Side-chain substitutions in a minibinder against an Erythrobacter Rossmann fold protein

The target is a Rossmann fold domain-containing protein from Erythrobacter, or possibly one domain of it. Its site spans two helical patches, a strand and adjoining loops.

Target sequence: MAEQVVQTIGDLHESSLAAAKAFFDDHYDRTLELLGGENVKSLVIALPAAGPDHDDWRRTLARDLARAQTPKRVNVMGASNPDAAQEMLTYLRNAPGVTGQYLAAHE

Starting binder, 83 residues: GLSAKELVKLQREMEEYIAENEDEILKKVYKEHGNPKDEPASVYYIIKSKDGLYVKIEVTLDIDGNLYLTGMDYSDDKEDLLN

This is the structural model for those sequences.
Amino acid sequence: MAEQVVQTIGDLHESSLAAAKAFFDDHYDRTLELLGGENVKSLVIALPAAGPDHDDWRRTLARDLARAQTPKRVNVMGASNPDAAQEMLTYLRNAPGVTGQYLAAHE
Amino acid sequence: GLSAKELVKLQREMEEYIAENEDEILKKVYKEHGNPKDEPASVYYIIKSKDGLYVKIEVTLDIDGNLYLTGMDYSDDKEDLLN
Repeated sequence: MAEQVVQTIGDLHESSLAAAKAFFDDHYDRTLELLGGENVKSLVIALPAAGPDHDDWRRTLARDLARAQTPKRVNVMGASNPDAAQEMLTYLRNAPGVTGQYLAAHE
Repeated sequence: GLSAKELVKLQREMEEYIAENEDEILKKVYKEHGNPKDEPASVYYIIKSKDGLYVKIEVTLDIDGNLYLTGMDYSDDKEDLLN
């Protein structure tokens, strides 16, 4: 069922500040549009894999969106490979008590 | 850092902790925040996982009265998690 929606963003910027700016400039309106969708209960924002200097803005994004959008869940995922990404998506689909997380799929 | 499998297992373990300790978590929320009707209210715990990691969790009570795991960080060294 389409209760969990995934917004996949294929590219941002190398630096953390430029990536955060690019997210809000280029993708945030779409994020809100998806969250307004009928029957959407959970949104996962799938971002490109990134180094630890991106952790703080990604965590803040997830936390702030989740708090603003409750009872809809919002989580952010950093995906480095498809199998890890799918595992995290499956977990989040079945974890109604989890929101506001940044989950990095590192190896 | 933890693999995807290890991270998922850890987050599931923290969900179980919240479910098992709901009354104590609610007491902490009300002690720290009073009656938080107008906005979500969060409390923090540092607990030790089954695998021996220190885990700092954020648990949030929403305006509808539901508890959520809204933050998780971990370390081998508890002092890394103290602010």

The binder's first helix lies against target Met88, Tyr91 and Leu103, while its third strand forms backbone hydrogen bonds with target Gly97, Thr99 and Gln101. All structures and outcomes here are computed from models, not measured. Each candidate is made from and compared with the template, the best design so far. Substitutions always refer to the binder.

L2W enlarges a loop leucine that only grazes target His106. The candidate scores far below the template, and no reliable pose emerges. The leucine's slight contact does not explain so large a loss.

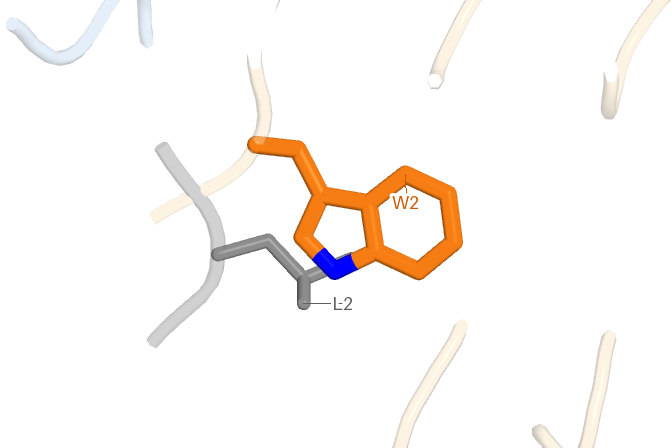
L2W, with no target residue near enough to draw; close-ups show the old side chain in gray, the new in orange and target residues in blue. Dashes in these pictures mark polar contacts in a single prediction; the description keeps to bonds found in a majority of the models.

T70N changes a third-strand threonine that rests on target Thr99 and hydrogen bonds through its backbone to Gln101. It ranks far lower, and the model cannot place the binder with confidence. Asparagine favors strands less than β-branched threonine does, which may unsettle the pairing.

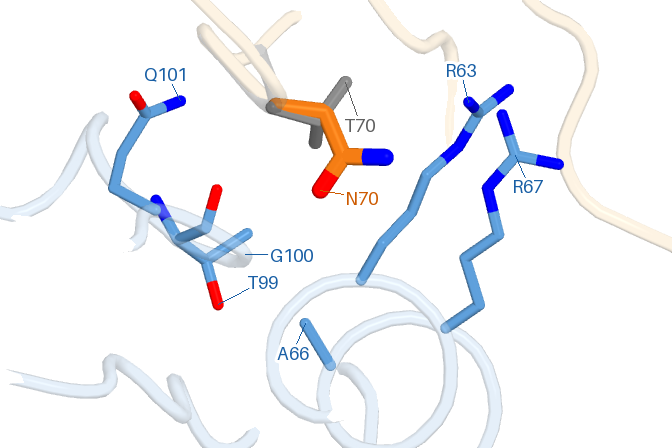
T70N overlaid on the template's pose, with target Arg63, Ala66, Arg67, Thr99 and Gln101.

K5I replaces a first-helix lysine lying against target Glu87. This is predicted to weaken binding greatly, and the binding mode becomes uncertain. A flexible, positive side chain plausibly suits the acidic neighbor better than a branched hydrocarbon.

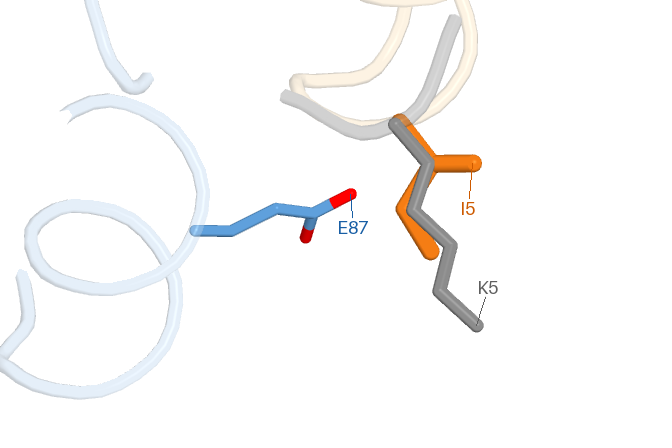
K5I overlaid on the template's pose, beside target Glu87.

S3A and Q11L come together. Binder loop residue Ser3 has no consistent target contact, while first-helix Gln11 touches target Tyr91 and Leu103 and hydrogen bonds to Gln101. The pair scores far above the template and replaces it. Ala3 brushes target His106 and Glu107, and Leu11 keeps the packing without the hydrogen bond. Binder Ala4, Pro40 and Leu69 gain contacts, while Leu7 leaves target Leu103. The binder may sit better overall, but this comparison cannot credit either substitution alone.

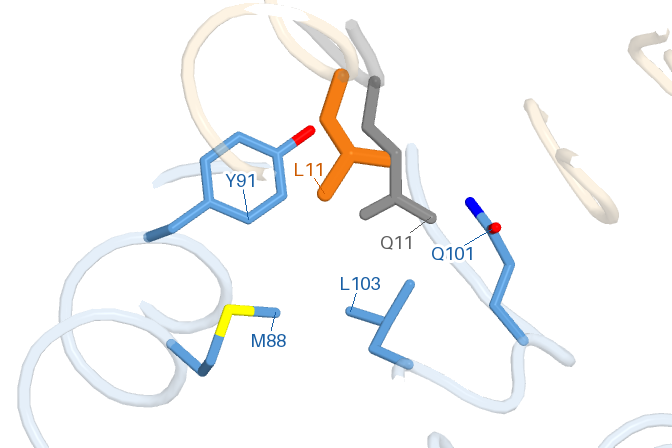
Q11L among target Met88, Tyr91, Gln101 and Leu103.

D62Y alters a second-strand aspartate that scarcely reaches target Thr70. The candidate ranks higher and becomes the template. Tyr62 lies across target Ala66, Arg67, Thr70 and Thr99, and binder Asp64 now meets target Thr70. Covering this patch with a ring apparently outweighs the loss of binder Glu58's salt bridge to target Arg63 and Met72's backbone bond to target Gln101.

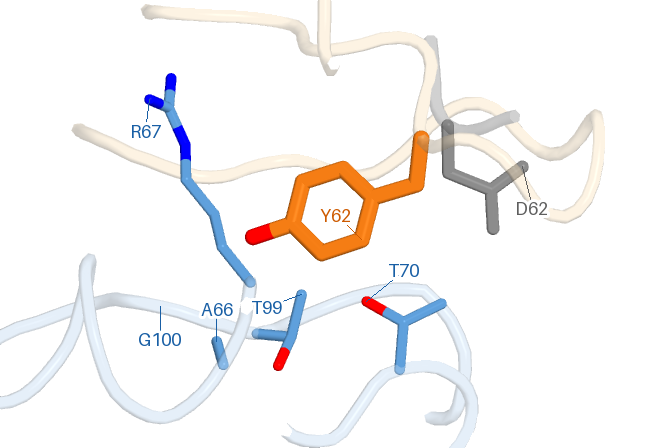
D62Y with target Ala66, Arg67, Thr70 and Thr99.

E15K reverses the charge of a first-helix glutamate that hydrogen bonds to target Tyr91 and touches both it and Val98. It scores below the template. Lys15 contacts target Gly97 and Val98 instead, and binder Tyr62, Asp64 and Leu69 each lose a contact. The long, positive side chain may shift how the binder sits.

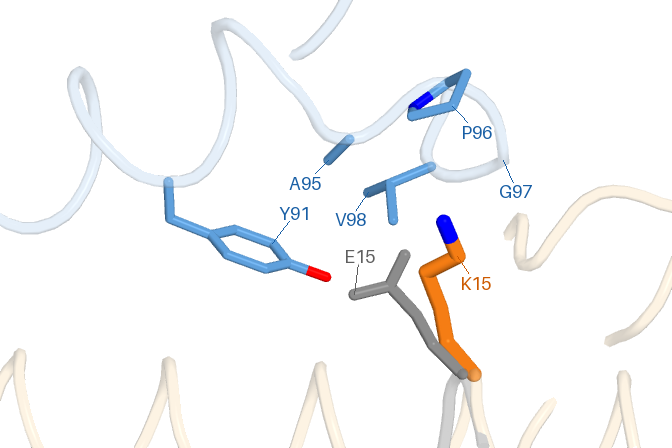
E15K near target Tyr91, Gly97 and Val98.

Y62P removes the second-strand ring covering target Ala66, Arg67, Thr70 and Thr99. Predicted binding weakens. Pro62 reaches only target Thr70, although binder Ser42 gains a hydrogen bond to target Arg67. Lost coverage is the likely cause, and proline also lacks the backbone NH that strands use for pairing.

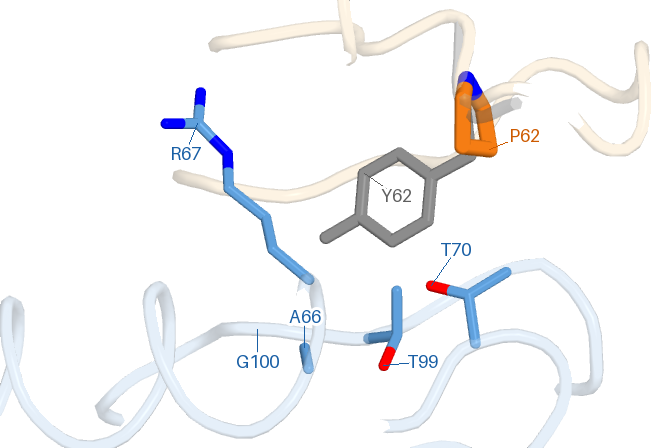
Y62P with target Ala66, Arg67, Thr70 and Thr99.

L11M exchanges the helical leucine against target Tyr91 and Leu103 for a more flexible chain. The ranking is essentially unchanged, so the template stays. Met11 keeps both contacts and adds target Val98, suggesting that extra hydrophobic reach offers little here.

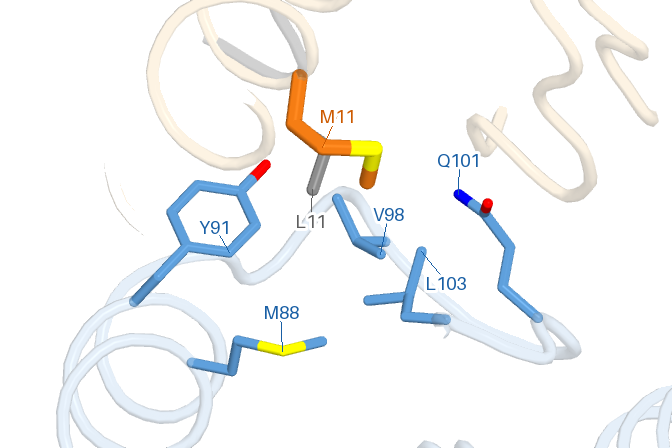
L11M with target Tyr91, Val98 and Leu103.

P40K replaces a loop proline that rests against target Arg67. This candidate ranks lower. Lys40 finds no lasting partner, perhaps because the arginine repels it or because the loop loses proline's rigidity.

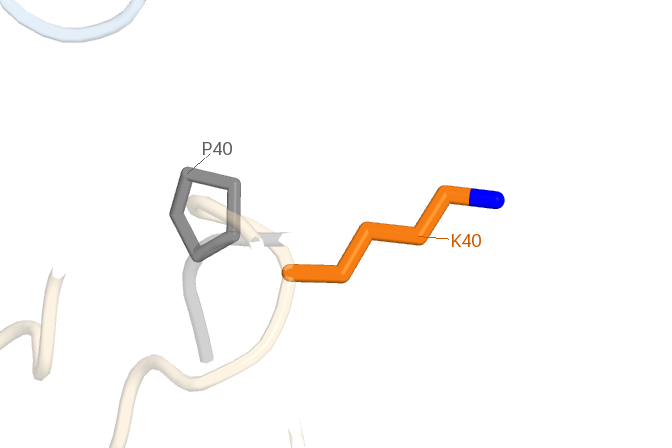
P40K, with the template laid onto the candidate's pose and no target residue near enough to draw.

V8I and E15S both alter the first helix, where Val8 touches target Tyr91 and Glu15 hydrogen bonds to it and contacts Val98. Together they score about level with the template, which is kept. Ile8 extends to target Glu87 and Met88, while Ser15 only skims Tyr91 and Val98. Either both changes are tolerated or a gain offsets a loss.

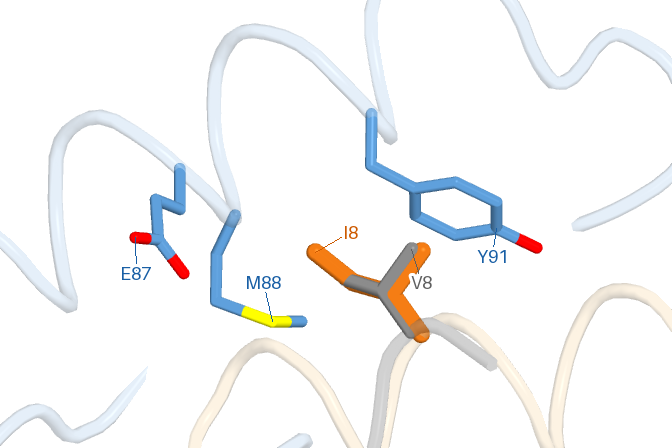
V8I with target Glu87, Met88 and Tyr91.

Y62T and T70H change neighboring strands, where binder Tyr62 covers target Ala66, Arg67, Thr70 and Thr99, and binder Thr70 touches Thr99. The combination ranks far lower. Thr62 retains only target Thr70. His70 takes over the other three contacts and hydrogen bonds to the backbone of target Arg63 and Arg67. These additions apparently cannot replace the original arrangement, though the loss cannot be divided between the substitutions.

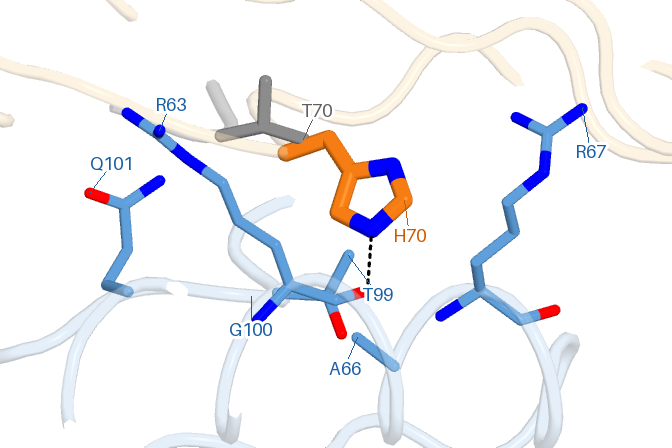
T70H with target Arg63, Ala66, Arg67 and Thr99.

Y68E puts an acid in place of the third-strand tyrosine lying on target Gly97 and Thr99. The result scores far below the template. Glu68 touches the same residues, but binder Tyr62 loses target Ala66 and Asp64 loses target Thr70, while several polar contacts form elsewhere. A broad ring probably covers this uncharged surface better than a carboxylate, which is costly to remove from water.

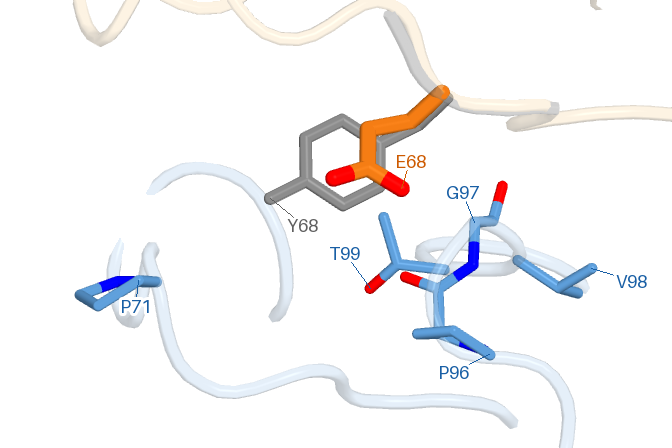
Y68E beside target Pro71, Pro96, Gly97 and Thr99.

Y62F removes just the hydroxyl from the ring on target Ala66, Arg67, Thr70 and Thr99. Predicted binding is about the same, and tyrosine is retained. Phe62 preserves all these contacts, which points to the ring as the useful feature.

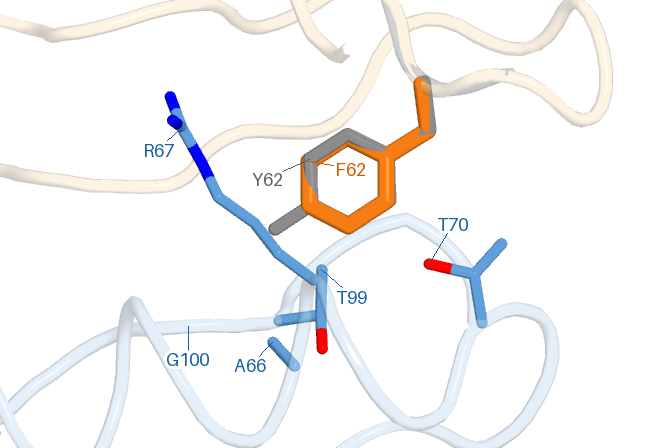
Y62F with target Ala66, Arg67, Thr70 and Thr99.

R12K swaps a first-helix arginine lying on target Tyr91 for another long, basic residue. It ranks alongside the template without displacing it. Lys12 makes the same contact, so the guanidinium group seems dispensable.

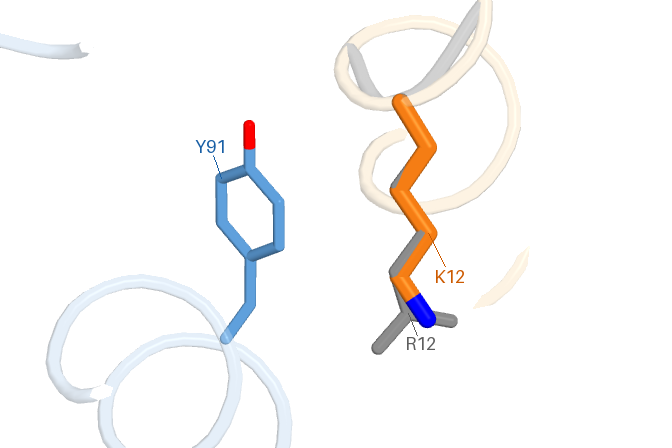
R12K beside target Tyr91.

T70F places a ring at the third-strand position that touches target Thr99. The candidate scores below the template. Phe70 reaches target Arg63, Ala66, Arg67, Thr99 and Gly100 and makes a backbone bond to Gln101, but binder Tyr62 loses Ala66 and Arg67. The two rings appear to compete for one patch.

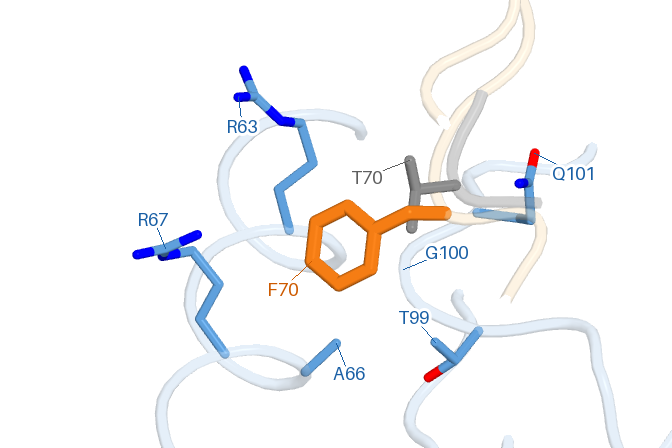
T70F with target Arg63, Ala66, Arg67, Thr99, Gly100 and Gln101.

L11Q returns glutamine to the helical position where leucine contacts target Tyr91 and Leu103. This is predicted to strengthen binding, and the candidate becomes the template. Gln11 keeps both contacts and hydrogen bonds to target Tyr91 and Gln101, so its amide likely satisfies polar groups that leucine cannot. This suggests that S3A drove the earlier paired gain, although that comparison was made without binder Tyr62.

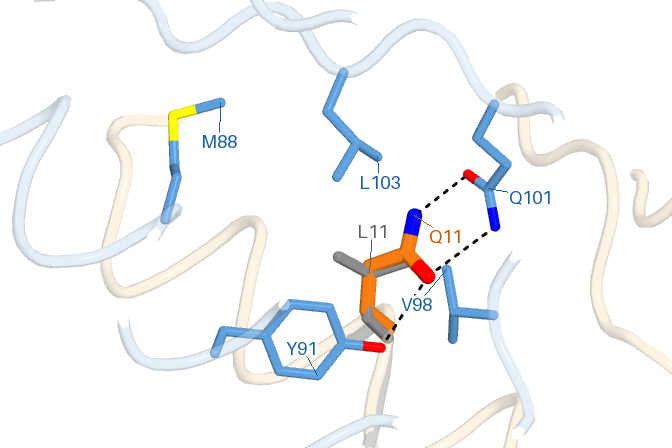
L11Q with target Tyr91, Gln101 and Leu103.

A4L enlarges a first-helix alanine tucked against target Ala84, Glu87 and Met88. It ranks lower. Leu4 adds target Ala105, but binder Leu2 loses its backbone bond to target His106, Lys5 leaves target Glu87, and Gln11 leaves target Leu103. The extra bulk probably props the helix away from the surface.

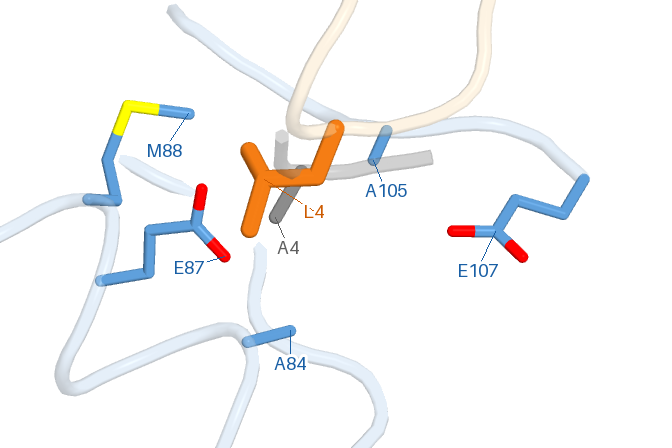
A4L with target Ala84, Glu87, Met88 and Ala105.

E15D shortens the helical glutamate that hydrogen bonds to target Tyr91 and packs against it and Val98. The candidate scores on a par with the template, which stands. Asp15 keeps the hydrogen bond but gives up the packing, while binder Val8 gains target Glu87 and Met88. Either acid seems adequate.

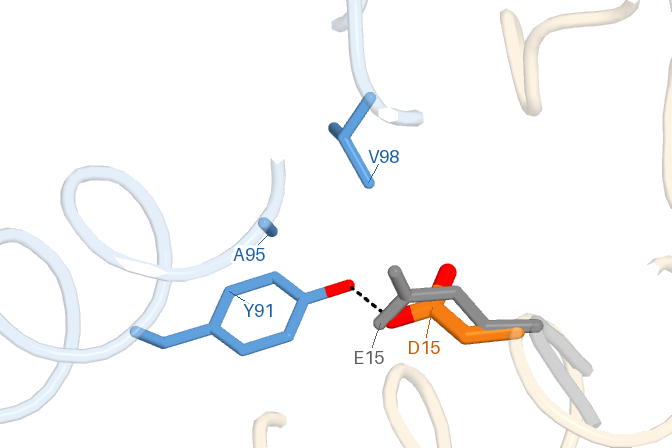
E15D with target Tyr91, Ala95 and Val98.

The best design overall is the L11Q candidate, which differs from the start only by S3A and D62Y. It ranks far higher than the starting binder, and its predicted interface is confident.

Final sequence: GLAAKELVKLQREMEEYIAENEDEILKKVYKEHGNPKDEPASVYYIIKSKDGLYVKIEVTLYIDGNLYLTGMDYSDDKEDLLN

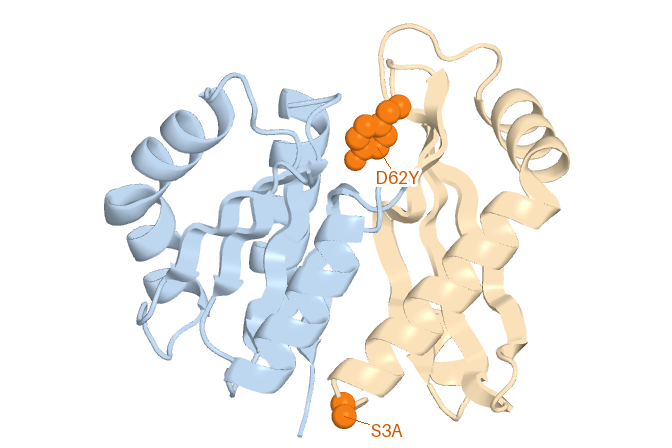
The final complex, with the target in pale blue, the binder in pale orange and side chains differing from the start as orange spheres.

On the binder's helical side, the predictions favor a small residue at position 4 against target Ala84, Glu87 and Met88, lysine at 5 beside target Glu87, and glutamine at 11 bonding to target Tyr91 and Gln101. Leucine at 2 and, less directly, alanine at 3 are favored just before the helix. Target Tyr91 is also met by valine at binder position 8, arginine or lysine at 12, and either acid at 15. On the sheet side, the models favor binder Leu69 pairing through its backbone with the target, flanked by tyrosine at 68 and a compact threonine at 70. They also favor tyrosine or phenylalanine at 62 over target Ala66, Arg67, Thr70 and Thr99, and proline at 40 against target Arg67.

The predictions disfavor added bulk at binder positions 2, 4 and 70, isoleucine at 5, lysine at 15 or 40, asparagine at 70, and loss of the ring at 62 or 68. Extra contacts from one side chain tend to rank poorly when they displace those of its neighbors.